# Side-chain replacements in a minibinder against kanamycin nucleotidyltransferase

The target was kanamycin nucleotidyltransferase from Bacillales.

Target sequence: MMGPGKVTREERIKIAYTIANQILEKYGSEVKAIGIYGSLARKADGPFSDIEMKCILNSLEDSYSYEWTAGDWKAEVNFDSEEDIVEEATTIEEDWPLTHGQFFTILPIYDPEEFFKELRQKARSVDHTIF

Starting binder sequence: DLEFFEKMMKRLDENMEKSKNYKEAFKFAKKLLKEFFKNLKNYKLYEKFAKFFEESIEKDVENATNEELIRKIKRKFDYMYDYFYYYYEEEEEQ

Structure prediction before any mutation:
Amino acid sequence: MMGPGKVTREERIKIAYTIANQILEKYGSEVKAIGIYGSLARKADGPFSDIEMKCILNSLEDSYSYEWTAGDWKAEVNFDSEEDIVEEATTIEEDWPLTHGQFFTILPIYDPEEFFKELRQKARSVDHTIF
Amino acid sequence: DLEFFEKMMKRLDENMEKSKNYKEAFKFAKKLLKEFFKNLKNYKLYEKFAKFFEESIEKDVENATNEELIRKIKRKFDYMYDYFYYYYEEEEEQ
């Protein structure tokens, strides 16, 4: 049985590290942090779960994403500047409950300055009175 | 309770594998969402989240494939789960 479910959590993590290493090779010292988020980060991934990653660059004019697909898996990396991702994590919009959870469970791959811990703290400090 | 939520996410995945279209997957996802907020003792919040959930999916219907919509449903459910799971883990840390 080599169809859906063949790609294990361990294999997804290995793919995420491979992508992270390629990012570090390409961007070098511009990389501030790389992490996994979503269901994979909290060990709840299933067949419809993508490998979702964030890459924070020290200098980036416009945020973008890059996507990889290969048979049984799909990965997406969001590239943001520090300023842009902090703004996203601290801005309350109408669909907040369906978007903001991503910032609470980021599993760092490369984060020498503990940026994702700071980001989580900032996201947590936002006023949630709309609930 | 982590076990409750992990079982719920597994049920969602199993249903999505059996669903023939995004509407079937979405109907089941809303059912699970209702169970989720009932477990949190916040049914009023369920109605608000269900509405946002529908609006988010409807934005993409014209420009997305059925599989893309199913994956979006899963992603949004995961983000919501992360949001609320984190809040309840925060209470346990105290």

All structures, and every verdict on whether binding rose, fell or held steady, came from computation rather than measurement.

## Binder helices 1 to 3 and the interface margin

Introducing p.Leu45Arg into the starting binder, the first parent, decreased its predicted affinity for the target. Leu45, in helix 3, had only grazed the target's Phe131, and the arginine candidate could not be placed reliably. A charged side chain may have suited this hydrophobic edge poorly. The parent was kept.

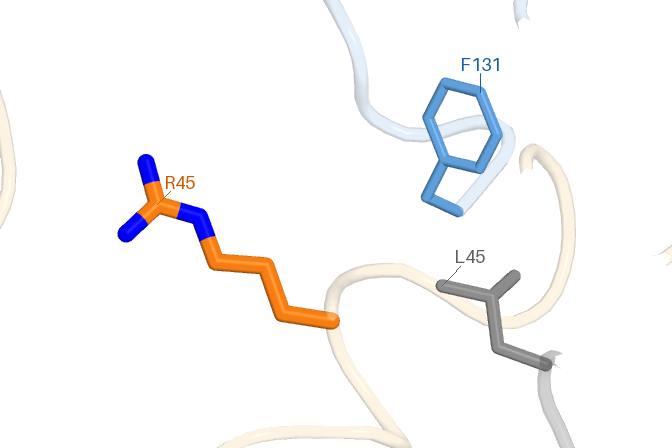
The p.Leu45Arg candidate laid onto the parent's pose near target Phe131, with the old side chain gray, the new one orange and target residues blue. In every panel, a dashed line is a polar contact in that particular model; the text counts only contacts that most of the models share.

The candidate bearing p.Met9Glu + p.Lys48Gln + p.Glu91Lys was predicted to stick to the target better than the parent, and it became the new parent. None of the original residues had made a steady contact. Glu9, in helix 1, now formed a salt bridge with the target's Arg42, and Gln48, in helix 3, packed against the target's Pro97, while Lys91 stayed free. Either new contact could have helped, but their effects were not separated.

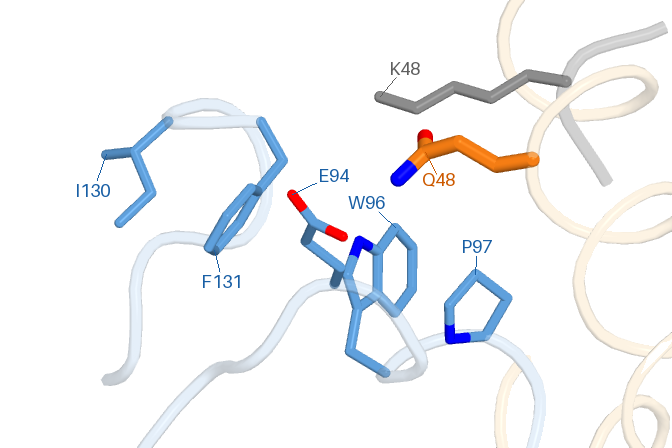
The p.Lys48Gln replacement with target Glu94, Trp96, Pro97, Ile130 and Phe131.

With p.Lys38Ser, the binder's modelled hold on the target was neither appreciably tighter nor looser. Neither lysine nor serine at this helix 2 position engaged the target, which probably explained the indifference. The replacement was not retained.

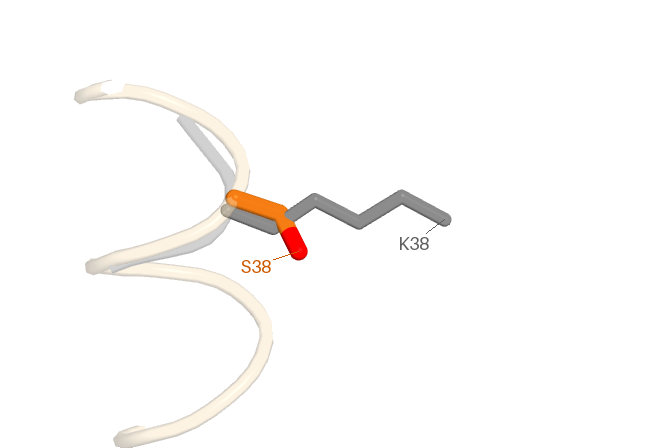
The p.Lys38Ser replacement, with no target residue near enough to be drawn.

The combination p.Asp13Tyr + p.Ser19Tyr + p.Asn21Ile was computed to be strongly unfavorable for binding and was dropped. Asp13, in helix 1, had lightly touched the target's Ala44 and Gly46, whereas the binder's loop residues Ser19 and Asn21 had no stable contacts. The candidate had no dependable pose. Crowding by Tyr13 or a disturbed binder loop were both possible causes.

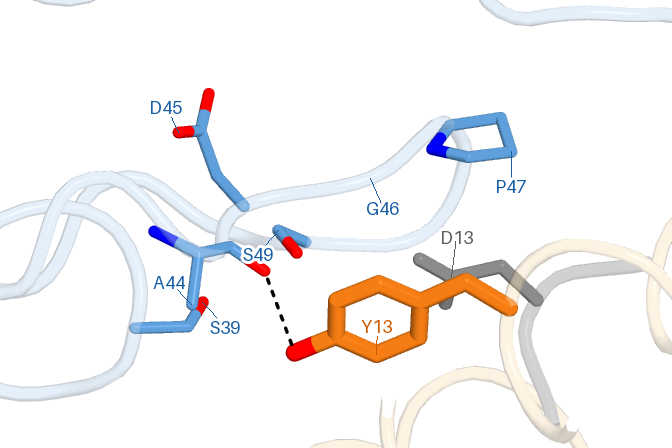
The p.Asp13Tyr replacement with target Ser39, Ala44, Asp45, Gly46, Pro47 and Ser49.

## Helix 4 and outlying positions

In the p.Ala29Val + p.Ile70Met + p.Tyr79Gln candidate, predicted recognition of the target was essentially intact. Position 29, in helix 2, remained out of contact, and in helix 4 Met70 rested on the target's Phe48 as isoleucine had. Tyr79 had packed against the target's Tyr37, Glu52 and Leu98 and hydrogen-bonded to that glutamate, but Gln79 kept only Leu98. The tyrosine's extra contacts therefore seemed dispensable, unless another replacement compensated. The parent stood.

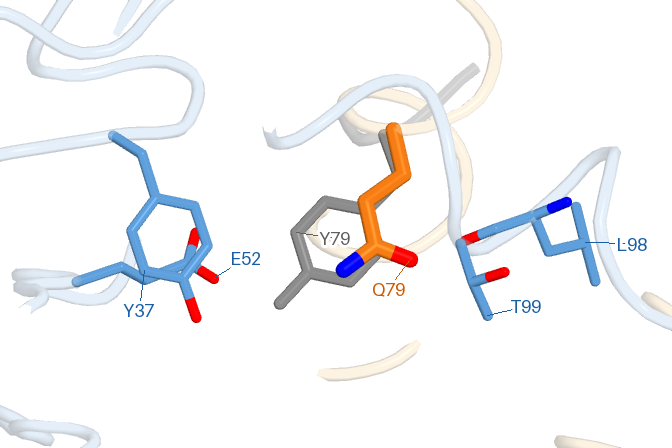
The p.Tyr79Gln replacement with target Tyr37, Glu52, Leu98 and Thr99.

Introducing p.Tyr43Glu left the predicted affinity about unchanged, and it was not adopted. This helix 3 position made no lasting contact with either side chain, so the added negative charge apparently had nothing on the target to act on.

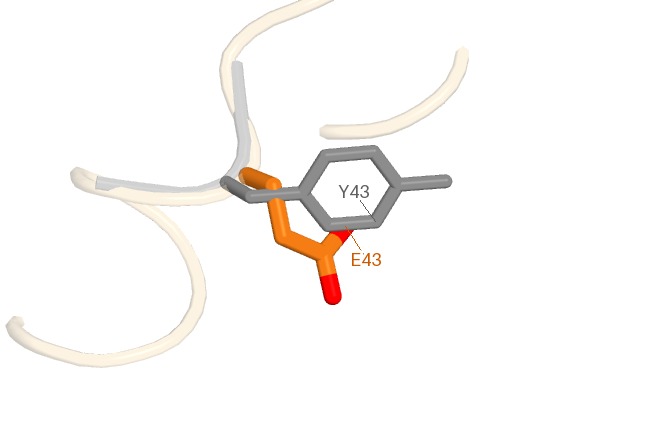
The p.Tyr43Glu replacement, with no target residue within drawing range.

The binder bearing p.Met16Val + p.Ser56Ala + p.Asp82Ala + p.Tyr86Trp was expected to stick less well than the parent, which was kept. Val16 (helix 1) preserved packing on the target's Phe48, and Ala56 (helix 3) preserved a glancing contact with its Leu98. In helix 4, Trp86 added the target's His128 to the tyrosine's partners, Phe104 and Arg124. Ala82, however, touched only the target's Gly101, giving up the aspartate's salt bridge to Arg42 and hydrogen bond to Thr105. Losing these polar bonds was a plausible cause, although it was not isolated.

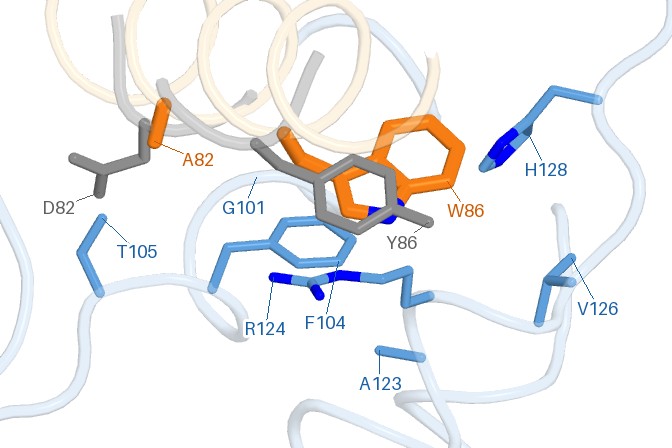
The p.Asp82Ala and p.Tyr86Trp replacements with nearby target residues including Gly101, Phe104, Thr105, Arg124 and His128.

The replacement p.Ser19Phe loosened the modelled hold and was rejected. Neither side chain at this loop position contacted the target, yet the pose shifted. Binder Glu17 moved from the target's Pro47 to Phe48, and binder Ile70 and Lys76 lost their packing on target Phe48 and Leu98, respectively, despite some gains elsewhere. An aromatic residue here may have disturbed the binder's seating indirectly, which would also fit the earlier candidate containing Tyr19.

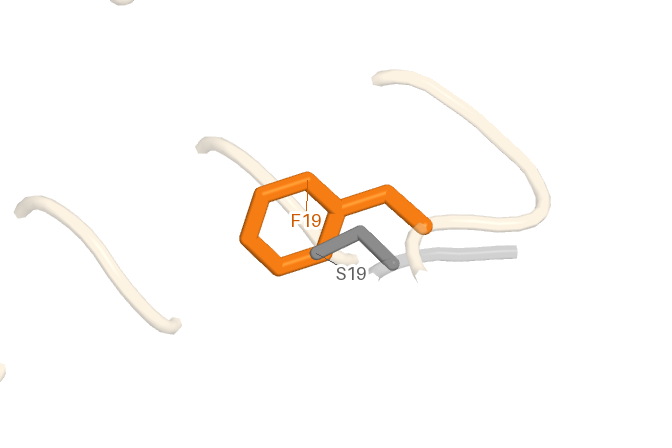
The p.Ser19Phe replacement, with no target residue close enough to appear.

## The target's Glu94 to Leu98 stretch and Arg42

The set p.Phe52Ala + p.Glu55Lys + p.Asn63Lys + p.Tyr81Ala was computed to be favorable for binding, and this candidate became the parent. In helix 3, Phe52 had lain against the target's Glu94, Asp95 and Leu98, whereas Ala52 sat on Pro97 and Leu98. Binder Lys55 came just within reach of target Glu94, loop position 63 stayed free, and Ala81 in helix 4 kept little of the tyrosine's packing on target Arg42.

Neighboring binder residues gained contacts with the target: Leu45 packed on Phe131, Gln48 hydrogen-bonded to Trp96, and Lys51 formed a salt bridge with Glu94. Binder Asp82 and Tyr83 lost target Thr105 and Phe104, respectively. Less bulk and less negative charge may have let helix 3 settle against this partly acidic stretch, but no single replacement could be credited.

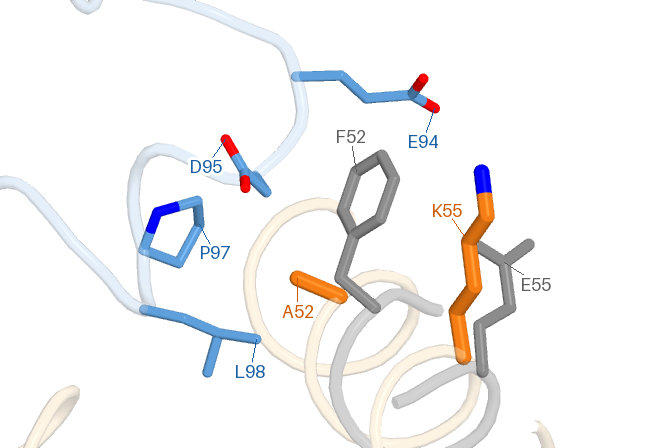
The p.Phe52Ala and p.Glu55Lys replacements with target Glu94, Asp95, Pro97 and Leu98.

In the p.Asp82Asn candidate, predicted recognition was about as good as before, and the parent was retained. The salt bridge from helix 4 to the target's Arg42 became a hydrogen bond, while packing on its Gly101 and Gln102 persisted. Read alongside the candidate containing Ala82, this suggested that a polar partner for the arginine mattered more here than a full charge.

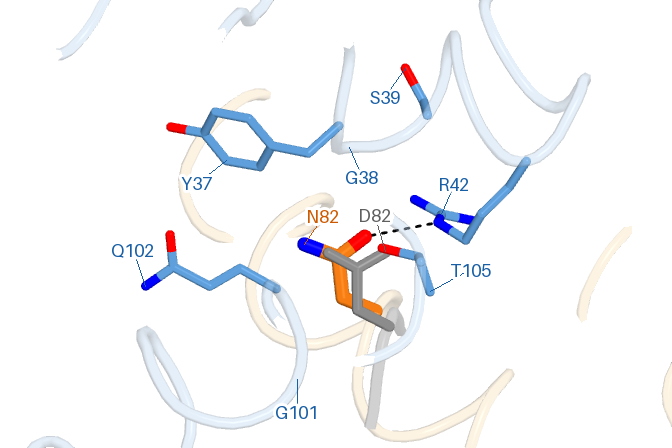
The p.Asp82Asn replacement with surrounding target residues including Arg42, Gly101, Gln102 and Thr105.

Introducing p.Asp13Thr + p.Ala52Tyr + p.Glu67Thr + p.Arg71Phe sharply decreased the predicted affinity, and the set was discarded. Thr13 packed on the target's Pro47, and Thr67, in helix 4, brushed its Met1 and Met2. Tyr52 hydrogen-bonded to the target's Glu94 but no longer lay on Pro97, and the binder's Lys51 lost its salt bridge to that glutamate. Phe71, also in helix 4, traded the arginine's salt bridge with target Asp50 for packing on Gly3, Pro4 and Phe48. The new contacts apparently did not make up for the lost charge pairs, though the cause could not be assigned to one replacement.

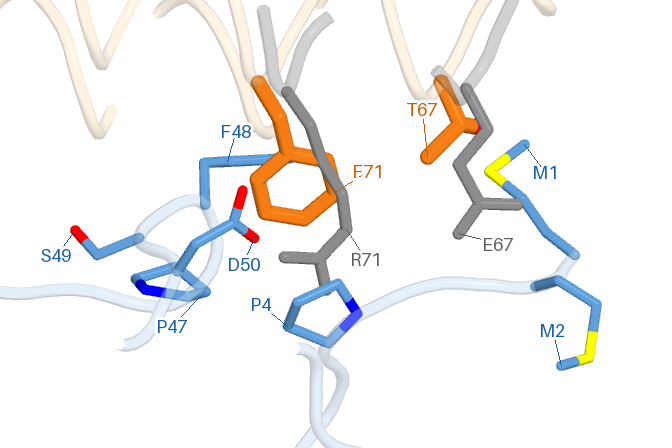
The p.Arg71Phe and p.Glu67Thr replacements with target residues including Met1, Met2, Pro4, Phe48 and Asp50.

The candidate bearing p.Ala52Phe + p.Glu67Val + p.Asp78Arg + p.Tyr83Glu was predicted to stick far worse than the parent and was set aside. No trustworthy pose emerged, so only the old contacts offered clues. In helix 4, Asp78 had hydrogen-bonded to the target's Ser39 and made a backbone hydrogen bond with its Arg42, where a second arginine might be repelled. Tyr83 had packed against the target's Trp96, His100, Gly101 and Ile130 and hydrogen-bonded to Asp127, a site likely to disfavor glutamate. Phe52 also restored bulk beside the target's Pro97 and Leu98, while Glu67 had had no steady contact to lose.

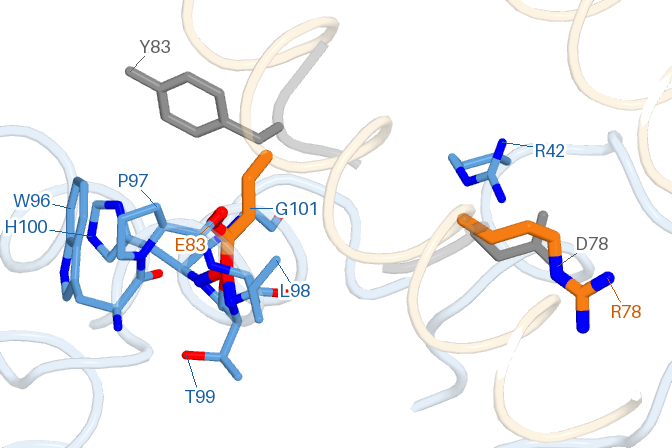
The p.Tyr83Glu and p.Asp78Arg replacements with target Arg42 and the stretch from Trp96 to Gly101.

With p.Ile70Ala + p.Asp78Thr + p.Met80Lys, all in helix 4, the modelled hold was much looser, and the parent stayed. Ala70 still touched the target's Phe48 and also met Met2. Thr78 packed on the target's Gly38 and Ser39 but lacked the aspartate's hydrogen bonds. Lys80 only skimmed the target's Leu98, against which methionine had packed, and the binder's Gln48 and Lys51 lost their polar bonds. Both the missing hydrogen bonds and a charge beside a hydrophobic patch could have contributed.

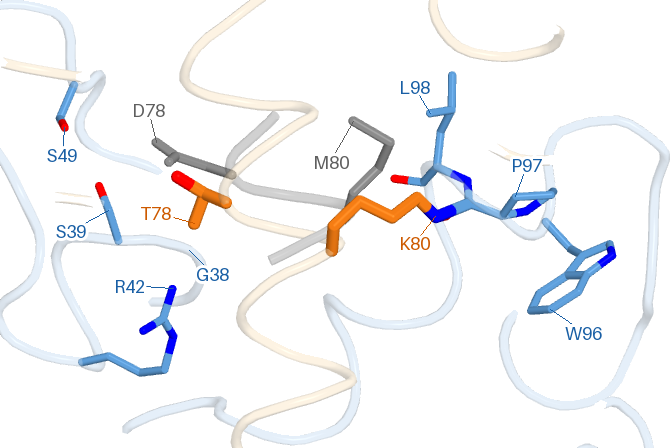
The p.Asp78Thr and p.Met80Lys replacements with target residues including Gly38, Ser39, Arg42, Pro97 and Leu98.

## Around the target's Lys74, Phe48 and Glu52

On its own, p.Glu68Arg was computed to be strongly unfavorable, and it was not kept. Glu68, in helix 4, had made no steady contact, but arginine put a positive charge near the target's Lys74. The binder's Leu45, Gln48 and Lys51 also lost their links to target Phe131, Trp96 and Glu94. Repulsion at one edge may thus have unsettled the wider interface.

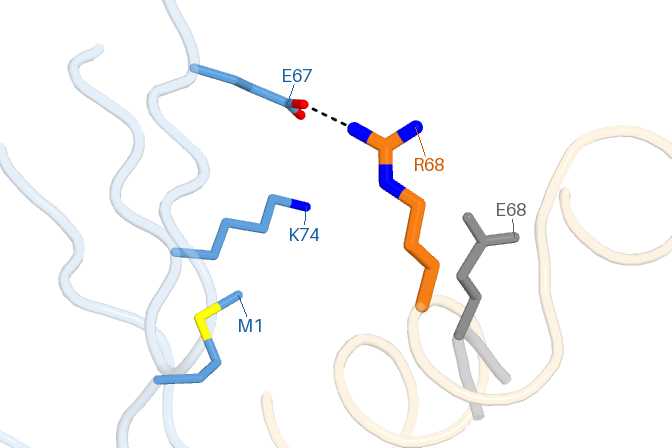
The p.Glu68Arg replacement with target Met1, Glu67 and Lys74.

In the p.Lys51Phe + p.Thr65Leu + p.Lys74Val candidate, predicted recognition was far poorer, so the parent remained. The replacements removed the binder's Lys51, which had paired with target Glu94, and its Lys74 in helix 4, which had packed on target Phe48. Loop residue Thr65 had been out of contact. The complex could not be modelled with confidence, but losing two separate points of attachment was a reasonable explanation.

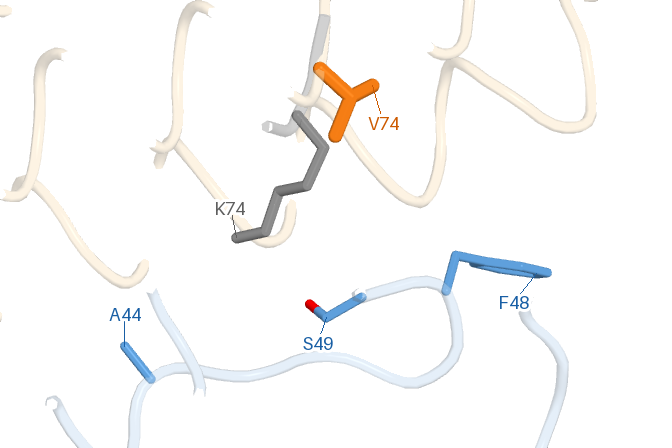
The p.Lys74Val replacement with target Ala44, Phe48 and Ser49.

Introducing p.Tyr79Gln alone increased the predicted affinity, and this candidate became the parent. Glutamine kept the packing on the target's Leu98 but gave up Tyr37 and the hydrogen bond to Glu52, while binder Asp82 regained target Thr105. The contacts did not fully explain the gain, although a slimmer side chain may have let helix 4 sit better. The same replacement had earlier been part of a neutral set, so its benefit may have depended on the accompanying sequence.

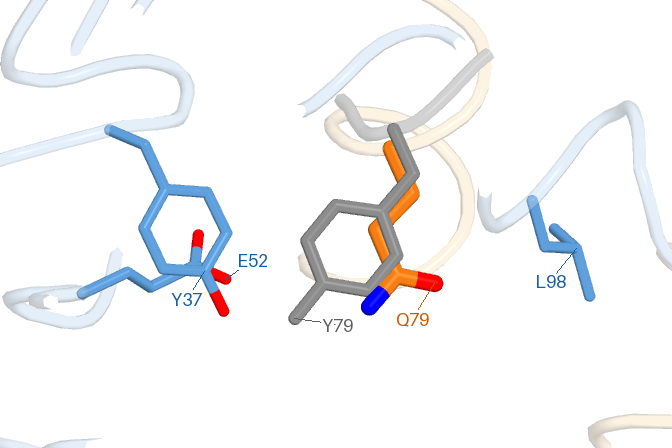
The p.Tyr79Gln replacement with target Tyr37, Glu52 and Leu98.

The binder bearing p.Lys74Val alone was expected to stick worse than the parent and was rejected. The lysine had lain against the target's Phe48, whereas valine made no steady contact, and binder Ile70 lost that ring too. Although hydrophobic, valine was probably too short to stand in for the lysine's long aliphatic stem. This loss could have accounted for part of the earlier decline involving Val74.

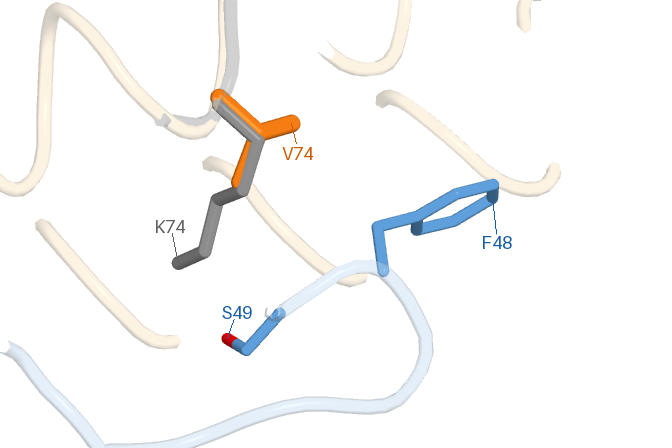
The p.Lys74Val replacement with target Phe48 and Ser49.

## The target's Trp96 and Arg42

The replacement p.Gln48Asn loosened the computed hold and was not carried forward. The binder's Gln48 had both packed against and hydrogen-bonded to the target's Trp96, but asparagine only grazed Trp96 and Pro97. The amide was conserved, so being one methylene shorter probably put the bond out of reach.

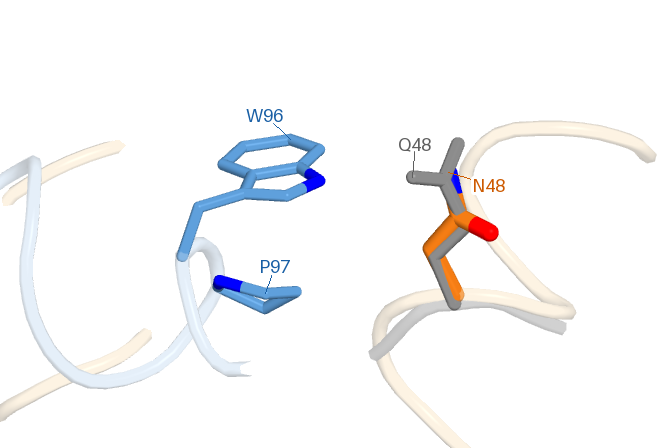
The p.Gln48Asn replacement with target Trp96 and Pro97.

The replacement p.Tyr85Glu was predicted to be favorable and was adopted. Tyr85, in helix 4, had packed against the target's Arg42, and glutamate kept that packing while adding a salt bridge. Binder Tyr83 also gained a hydrogen bond to target Thr129, and binder Tyr86 packed on target Ile130. Better charge complementarity around the arginine was the likeliest explanation.

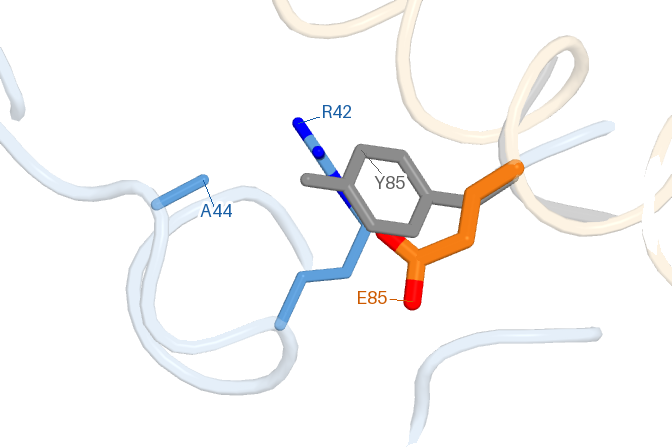
The p.Tyr85Glu replacement with target Arg42 and Ala44.

## What the target favored

The best design carried p.Met9Glu + p.Lys48Gln + p.Phe52Ala + p.Glu55Lys + p.Asn63Lys + p.Tyr79Gln + p.Tyr81Ala + p.Tyr85Glu + p.Glu91Lys. It was predicted to bind far better than the starting binder, through a confidently modelled interface.

Best binder sequence: DLEFFEKMEKRLDENMEKSKNYKEAFKFAKKLLKEFFKNLKNYKLYEQFAKAFEKSIEKDVEKATNEELIRKIKRKFDQMADYFEYYYEEKEEQ

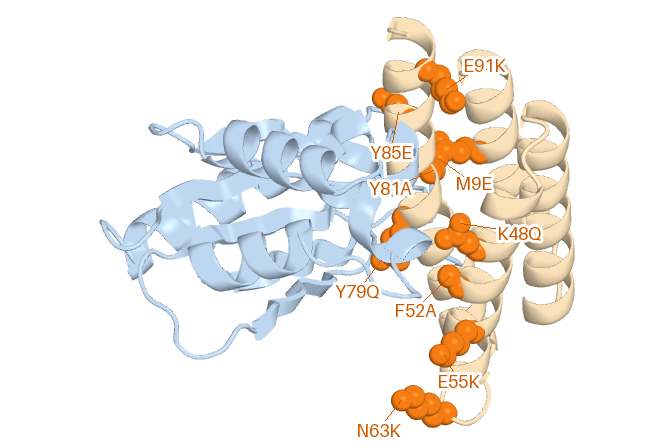
The whole final complex, with the target pale blue, the binder pale orange and side chains that differ from the start as orange spheres.

The predictions favored acidic and polar groups around the target's Arg42. Binder Glu9, Asp82 and Glu85 formed salt bridges to it, asparagine was tolerated at position 82, and Asp78 lay alongside at target Ser39. Other charge pairs linked binder Lys51 and Lys55 to target Glu94, binder Arg71 and Arg75 to target Asp50 and Glu76, and binder Glu89 and Glu90 to target Arg120 and Arg124.

On the target's Trp96 to Leu98 patch, the models favored a glutamine at binder position 48 long enough to hydrogen-bond, and glutamine over tyrosine at 79. Hydrophobic Leu45, Phe49, Ala52 and Met80 of the binder completed this contact, and its Tyr83 and Tyr86 covered the target's Phe104 and Asp127. The target's Phe48 called for a long side chain at binder position 74, with Met16 also packing there.

The predictions disfavored arginine at binder positions 45 and 68, phenylalanine at loop position 19, and shortening Gln48 or Lys74. Less certainly, because the evidence came from combined replacements, they argued against aromatic bulk at binder position 52, alanine at 82, and giving up Lys51, Arg71, Asp78, Met80 or Tyr83.